# A minibinder against a Cenarchaeum TatD family deoxyribonuclease

The target was a TatD family deoxyribonuclease from an unclassified Cenarchaeum, and the binder had 87 residues. All structures and binding effects were computed, not measured, and may be mistaken.

Target sequence: MKQTTPLYDAHIHLSDAHYSPHMEYILRGMDATNMVACCVSTNLEDSINTIQLSRMSPRVLPFVGIHPQFADTDDIQHISDIIHNQEIVGVGEMGLDPTYSVDMKTQKALFTTQLDMAEELNLPVSIHSRKSLDMILDILTSYSCRSLLHWFDGNKSNLRRAMDMGLYVSYGPLSVYASDKKRLLSLTHLDRLLIETDGPVSFSGCFCHMPAQLGFLPSVAFVAAEAFRYSYADMIEQLHSNMKSYLCNYLK

Starting design: MTKEQKKMFKKYMKAAKKFQKDVKKKRKKLADGDDDDGGKTPTEKLADYVSLVMKLVKKLKKENGELSYEQLEFIIGDEYVYNVLLN

Structure prediction before any mutation:
Amino acid sequence: MKQTTPLYDAHIHLSDAHYSPHMEYILRGMDATNMVACCVSTNLEDSINTIQLSRMSPRVLPFVGIHPQFADTDDIQHISDIIHNQEIVGVGEMGLDPTYSVDMKTQKALFTTQLDMAEELNLPVSIHSRKSLDMILDILTSYSCRSLLHWFDGNKSNLRRAMDMGLYVSYGPLSVYASDKKRLLSLTHLDRLLIETDGPVSFSGCFCHMPAQLGFLPSVAFVAAEAFRYSYADMIEQLHSNMKSYLCNYLK
Amino acid sequence: MTKEQKKMFKKYMKAAKKFQKDVKKKRKKLADGDDDDGGKTPTEKLADYVSLVMKLVKKLKKENGELSYEQLEFIIGDEYVYNVLLN
């Protein structure tokens, strides 16, 4: 059996209860299709579950962190202990989102605390942004962390700035059927492009409001290949190279 | 596999073969400079294929509840079809 280049999901919530009844099958499916997943976490309990999941399969790469919706937590010291004492791949999901009830001062304090830890330990980060991208980009000017703006939802000016800063951006299943996302993808610097599903988030259009599964990922890779006029195989190699750069200290 | 799973596999394989054929034909037309027959782009053909697969998945869920482990593994394992199409 000949090994093919692995396909990486840069941002998925595999620890979500949606997946729990099917986890053995999901892990077997990842083996069969040669997929690897960056499994991100939203809070302490989720972070613990993500680490446990990563011990069931080397294809699950654990990211530990506190999402901005939970920024008023007492758990930051426990998260810090995990980040410093456990084998994790990165810090995430972190970020800023003014649509949540937690005030921005509290969200910013958590965001910068987690960025400080990631920078200290030379870990990549996965960043949530909604109505906050300019503020996130301003904050990131003070950091050198390898940073992913997951599910990029900025305008062309935001994308240009992110690319000038050397940040990674990712696109998900929306890019299969949304023309504005396909356009942004085509303008992304090729060596900073990642793809993801953000499962179990549901997608409309051709995905018929189904919760995302890892099996959606090849469709996103196909769209990326078409956007850059690459063969699928060449795009998979490029995405693998990009992920190696993003994860750097993990890939042996 | 059950009888229903074998039927689903046949429908899926037929849809995959149609998608492969349609994309290959469109790419050949574009390469030959015969680029605007008014038909769908490869990414639009992909969306049609994905829609067909999702409809099959929804039908199975309606008839059987959650997808079985074997059904999920089958659907996820179709990555080789995409590789054949692009190479």

Binder helix 1 met target Phe222 through Phe19 and Val23, while its Arg27 formed a salt bridge with target Glu226. Helix 2 ran from that patch to the target's Cys206–Met210 loop. Helix 3 stretched from target His22 and Tyr25 to Pro218 and Tyr232. Every edit below refers to a binder position, and each variant was compared with the working design, the best one at that point.

## Helix 2 near target Val176 and Phe222

Once Leu46Asp + Lys61Arg was made, the predicted interaction was severely undermined. Leu46 had rested against target Val176, Ser219 and Phe222, whereas Lys61 only grazed target Met210. The variant could not be placed reliably, plausibly because a carboxylate is costly to bury among nonpolar groups.

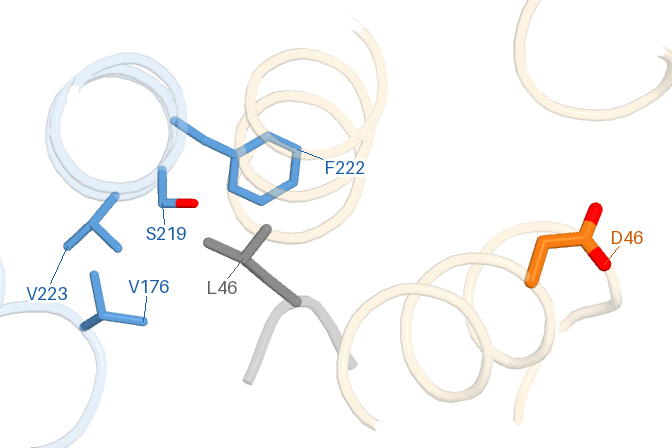
Leu46Asp near target Val176, Ser219, Phe222 and Val223, with the old side chain gray, the new one orange and target residues blue. In every panel, a dashed line is a polar contact in that particular model; only those that persist from model to model count as bonds in the text.

Predicted affinity following Leu46Ile + Leu72Met was far lower, again without a dependable pose. Leu72 had only brushed target Gln213. Isoleucine is as hydrophobic as leucine but branches nearer the backbone, so shape may matter at position 46.

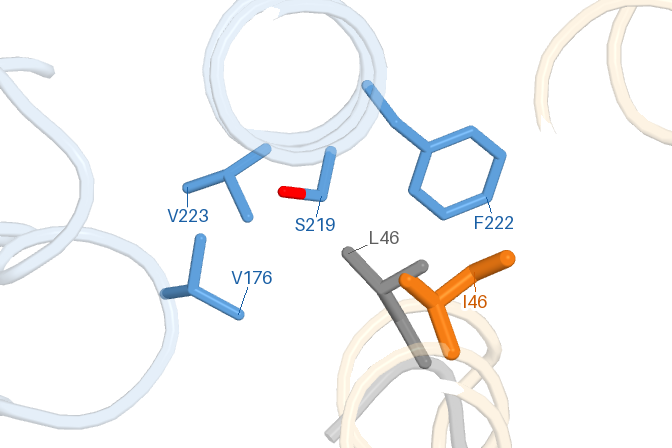
Leu46Ile beside target Val176, Ser219, Phe222 and Val223.

Modelling Leu46Met + Ala47Pro + Leu86Ile suggested much poorer binding, and the placement was uncertain. Besides altering Leu46, this disturbed Ala47 against target Cys206 and Leu86 against target Phe222 and Tyr232. Proline could also have distorted helix 2. None of these three variants was kept.

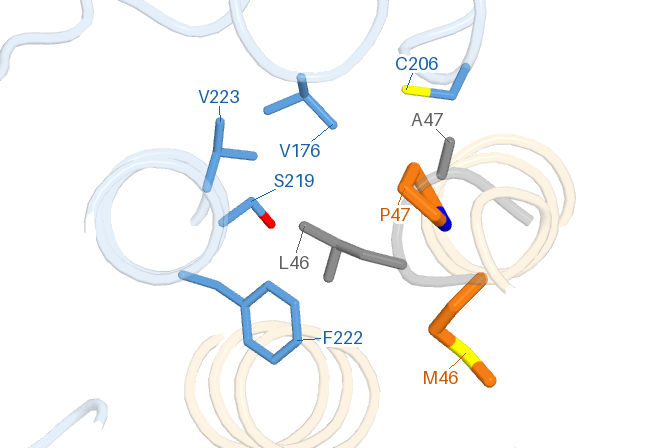
Leu46Met + Ala47Pro among target Val176, Cys206, Ser219 and Phe222.

## Helix 3 and the target's Cys206–Met210 loop

With Gly77Lys + Tyr82Val, the binder was predicted to hold the target less firmly, and the pair was dropped. Lys77 made fuller contact with target Thr33 than glycine had, but Val82 lost the tyrosine's packing on target Pro218 and hydrogen bond to Ser219. The binder shifted, and helix 1 left target Phe222 and Glu226.

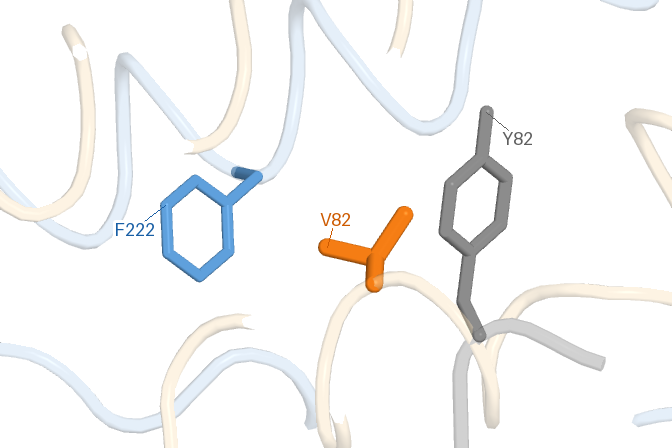
Tyr82Val near target Phe222.

For predicted binding, Ser51Lys + Lys61Met was beneficial, and this became the working design. Lys51 retained the serine's contact with target Cys206 and also reached Cys208. Met61 settled against target Met210, which lysine had only skimmed. Both edits probably offered the loop more nonpolar surface.

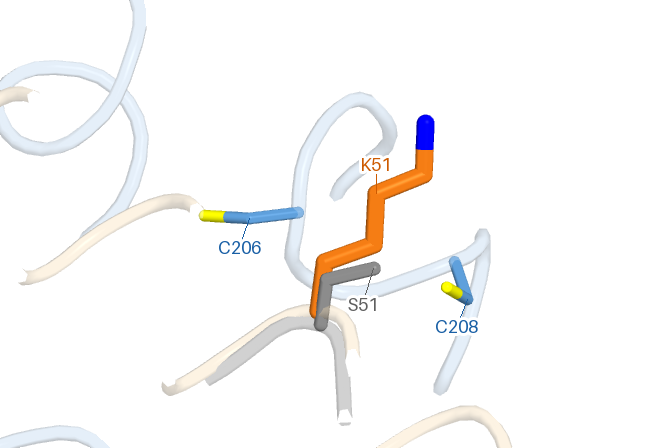
Ser51Lys beside target Cys206 and Cys208.

Relative to the working design, Glu70Trp + Asp78Ala + Tyr80Phe strengthened the modelled association and was carried forward. Glu70 had touched target Tyr25. In a shifted pose, Trp70 lay against target Tyr19, His22, Ile26 and Gln213 and hydrogen-bonded to His22, while binder Gln71 took up Tyr25. Ala78 merely brushed target Ala32 and Thr33, and Phe80 made no lasting contact. The broad indole ring was the likeliest contributor, although it was not tested alone.

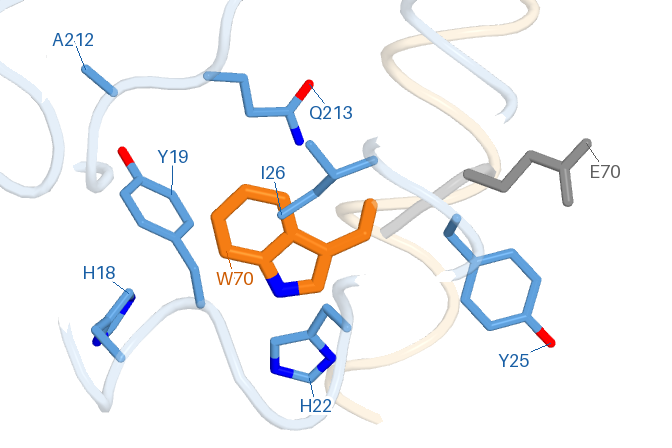
Glu70Trp among target Tyr19, His22, Tyr25, Ile26 and Gln213.

## Helices 1 and 3 around target Phe222

Once Arg27Tyr + Leu85Ala was introduced, the computed interaction was greatly weakened, and the variant was discarded. Tyr27 gave up the salt bridge to target Glu226. Ala85 lacked the contacts that leucine had made with target Pro218, Phe222 and Tyr232 in the working design. Binder Phe19 and Val23 also left Phe222, so the patch lost both charge pairing and hydrophobic cover.

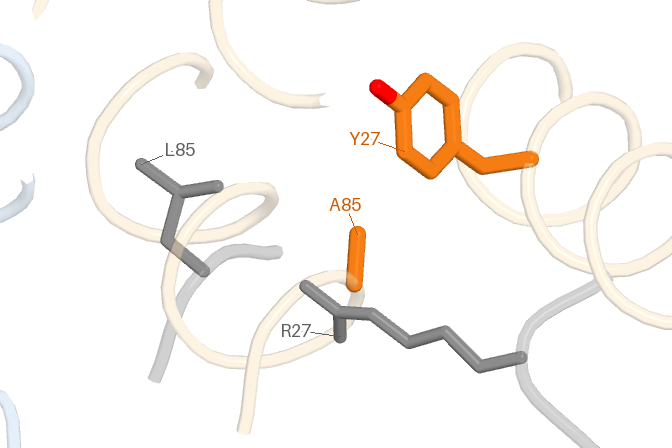
Leu85Ala + Arg27Tyr, with no target residue near enough to be drawn.

Predicted affinity after Val23Ala + Glu66Ile fell sharply, and the pair was rejected. Ala23 no longer reached target Phe222, and Ile66 could not supply the glutamate's hydrogen bond to target His22. As the binder moved, its Phe19 and Arg27 disengaged and Trp70 left target Ile26.

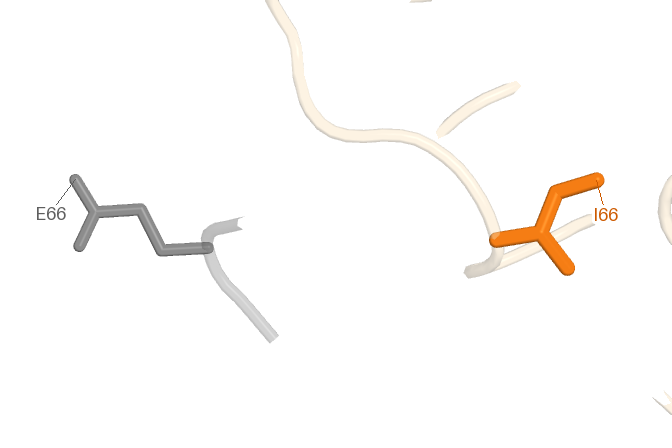
Glu66Ile, with no target residue within drawing range.

Modelling Ala78Gln + Val81Asn suggested essentially unchanged binding, so the working design stayed. Gln78 lost alanine's faint contacts. Asn81 exchanged packing on target Pro218 for a hydrogen bond to the backbone of target Met1. In the shifted pose, helix 1 again left target Phe222 and Glu226, but binder Thr43 hydrogen-bonded to target Lys182 and binder Tyr82 met Pro218. These gains may have offset the losses.

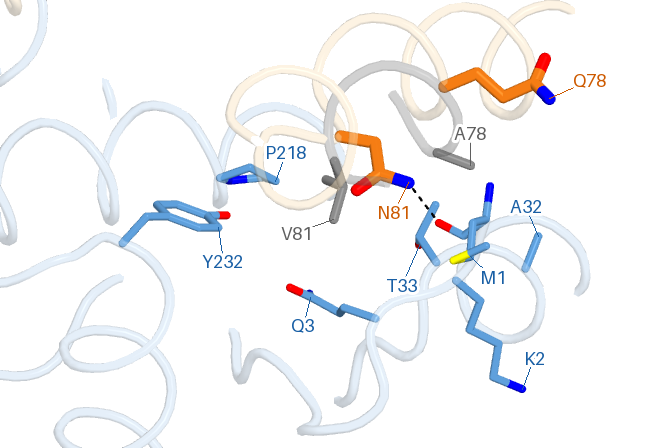
Val81Asn + Ala78Gln near target Met1, Ala32, Thr33 and Pro218.

## Helices 2 and 3 near target Gly29, Met210 and Gln213

With Phe74Pro + Glu79His, the binder was expected to hold the target more firmly, and both edits were adopted. Phe74 had touched target Gly29, and Pro74 contacted Arg28 as well. A compact ring may sit more easily against this helix, where glycine leaves the backbone exposed. Position 79 had no persistent contact before or after, although removing its charge could have contributed.

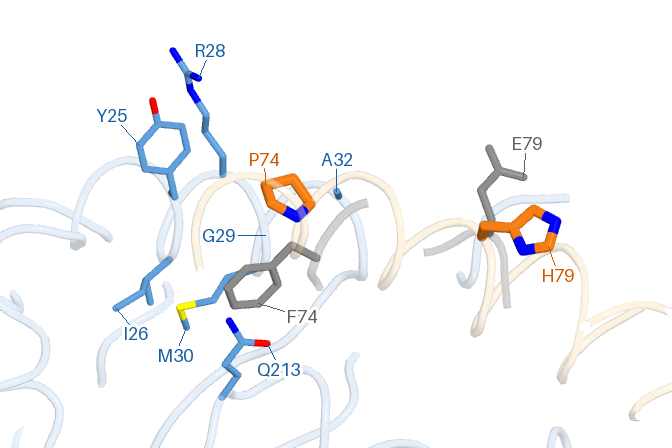
Phe74Pro + Glu79His near target Tyr25, Arg28, Gly29 and Ala32.

For computed binding, Leu52Lys + Met61Ile was favorable, and it became the working design. Position 52 remained clear of the target, and Ile61 touched target Met210 more lightly than methionine had, so direct contacts did not explain the gain. Elsewhere, binder Tyr69 traded target Met210 and Pro211 for a hydrogen bond to Gln213, and the bond from binder Glu66 to target His22 was present again.

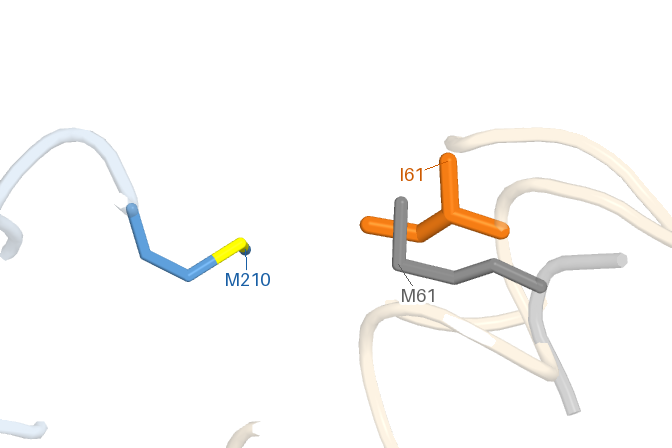
Met61Ile beside target Met210.

Against the working design, Leu46Lys + Lys55Asn + Glu73Arg greatly weakened the predicted association and was not kept. No reliable pose emerged. Lys55 had been only marginally in contact with target Cys208, but Glu73 had hydrogen-bonded to target Gln213. Reversing that charge, or placing one in the hydrophobic site of Leu46, could each have been responsible.

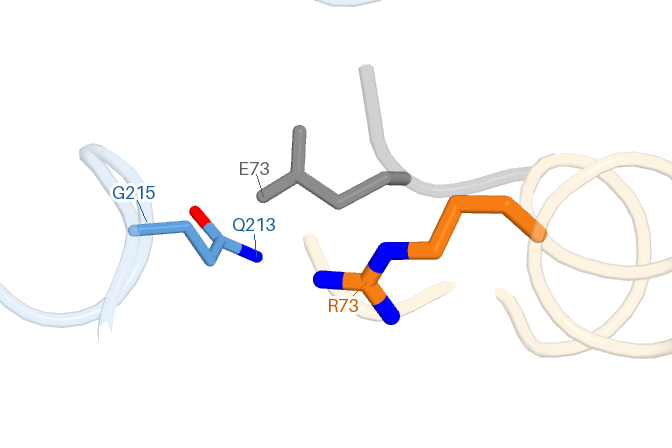
Glu73Arg near target Gln213 and Gly215.

Once Pro42Lys + Trp70His + Glu73Arg was made, the modelled interaction deteriorated severely, leaving no credible pose, and the variant was set aside. Pro42 had lain against target Phe222 and Glu226, and Trp70 against target His22, Ile26 and Gln213. Histidine offers less surface than tryptophan, although Glu73Arg, shared with the preceding variant, was also a suspect.

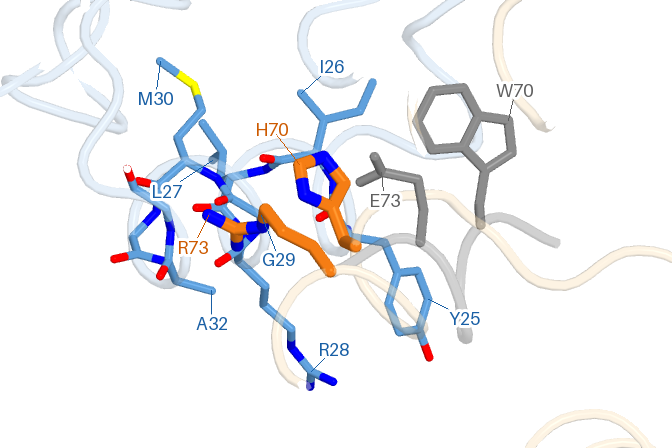
Trp70His + Glu73Arg alongside target Tyr25 to Thr33.

## Contacts near target His22, Tyr25 and Phe216

Predicted affinity following Leu67Lys + Pro74Asn was about the same, and the working design was retained. Lys67 lay on target Tyr25 as leucine had, presumably through its aliphatic stem. Asn74 kept target Gly29 and exchanged the Arg28 contact for a hydrogen bond to the Tyr25 backbone. Both positions therefore appeared to tolerate polar residues.

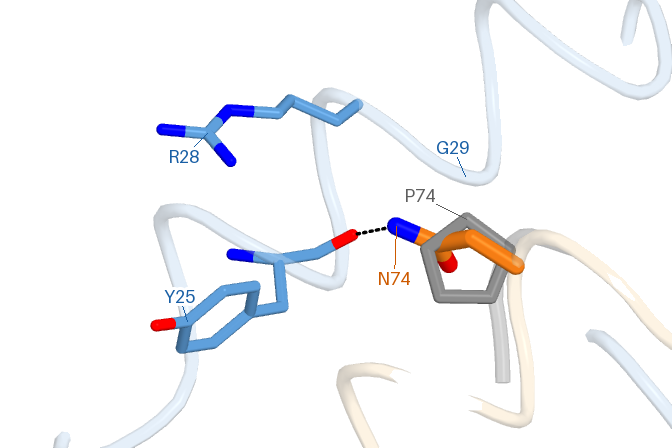
Pro74Asn beside target Tyr25, Arg28 and Gly29.

Modelling Glu66Leu + Phe80Leu indicated far poorer binding, and neither edit was kept. Phe80 had by then come to rest on target Pro218, and Leu80 preserved that contact. Leu66, like Ile66 earlier, lost the hydrogen bond to target His22, suggesting a need for a polar partner there. Binder Tyr69 also lost its bond to target Gln213, and binder Leu46 left target Val176.

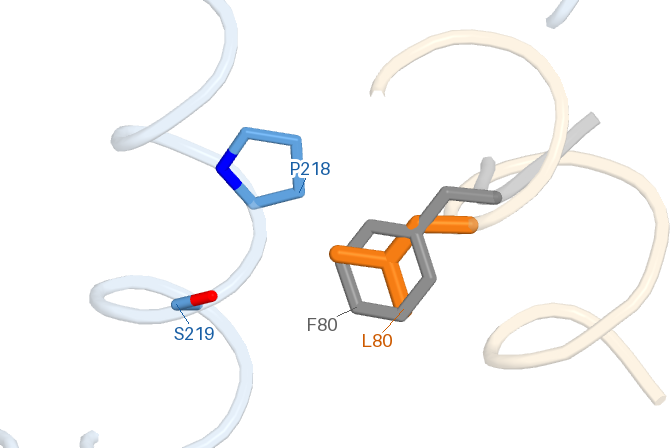
Phe80Leu near target Pro218 and Ser219.

With Ala47Val + Trp70Tyr, the binder was predicted to hold the target about as firmly, so the working design stood. Val47 added target Val176 and Tyr177 to the Cys206 contact. Tyr70 covered the same target residues as tryptophan and hydrogen-bonded to His18. Binder Thr43, however, left target Val223 and Glu226, perhaps cancelling any gain.

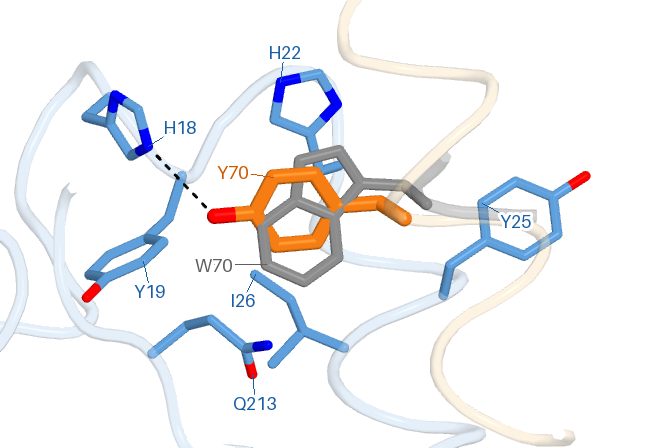
Trp70Tyr among target His18, His22, Ile26 and Gln213.

For predicted binding, Phe19Tyr + Met54Tyr was very harmful, and it was discarded. Binder Tyr19 only grazed target Phe222, on which phenylalanine had packed. Tyr54 kept methionine's contacts with target Phe207, Cys208, Met210 and Phe216, but binder Val23 left Phe222 and binder Leu46 left target Val176. The added hydroxyl at position 19 or the rigid bulk at 54 may have loosened the fit.

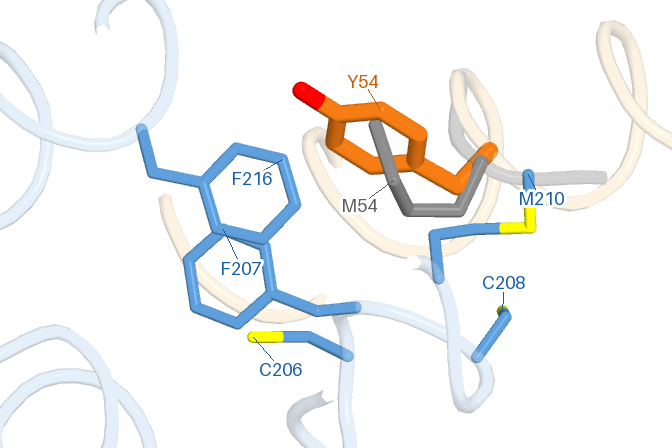
Met54Tyr against target Phe207, Cys208, Met210 and Phe216.

## The complete interface

The best design overall carried Ser51Lys + Leu52Lys + Lys61Ile + Glu70Trp + Phe74Pro + Asp78Ala + Glu79His + Tyr80Phe. It was predicted to bind far better than the starting design, with a confidently modelled interface.

Final design: MTKEQKKMFKKYMKAAKKFQKDVKKKRKKLADGDDDDGGKTPTEKLADYVKKVMKLVKKLIKENGELSYWQLEPIIGAHFVYNVLLN

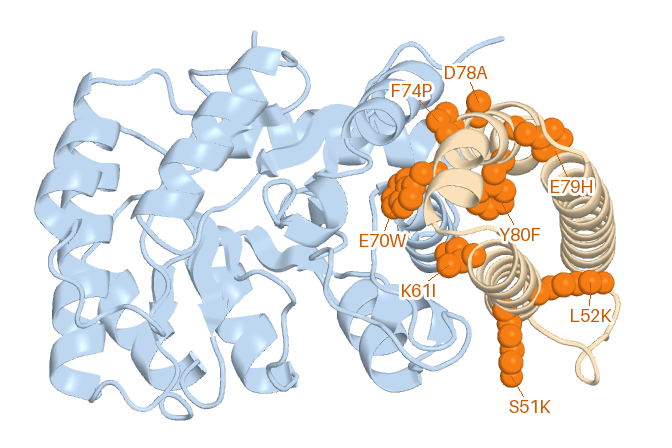
The final complex, with the target pale blue, the binder pale orange and side chains differing from the start as orange spheres.

Because edits always came in groups, preferences at single positions remain inferences. The predictions favor hydrophobic cover of target Phe222 by binder Phe19, Val23, Pro42, Leu46 and Leu85, with Arg27 paired to target Glu226. Along the target's Cys206–Met210 loop, they favor alanine or valine at binder position 47, a long side chain such as lysine at 51 and flexible methionine at 54. On helix 3, they favor tryptophan or tyrosine at 70, compact proline or asparagine at 74, and hydrogen bonds from Glu66 to target His22 and from Tyr69 and Glu73 to target Gln213.

The same predictions argue against replacing binder Leu46, even conservatively, since every variant that did so lost a reliable pose. They also disfavor shrinking Val23, Tyr82 or Leu85, placing a hydrophobic residue at position 66, and putting arginine at 73.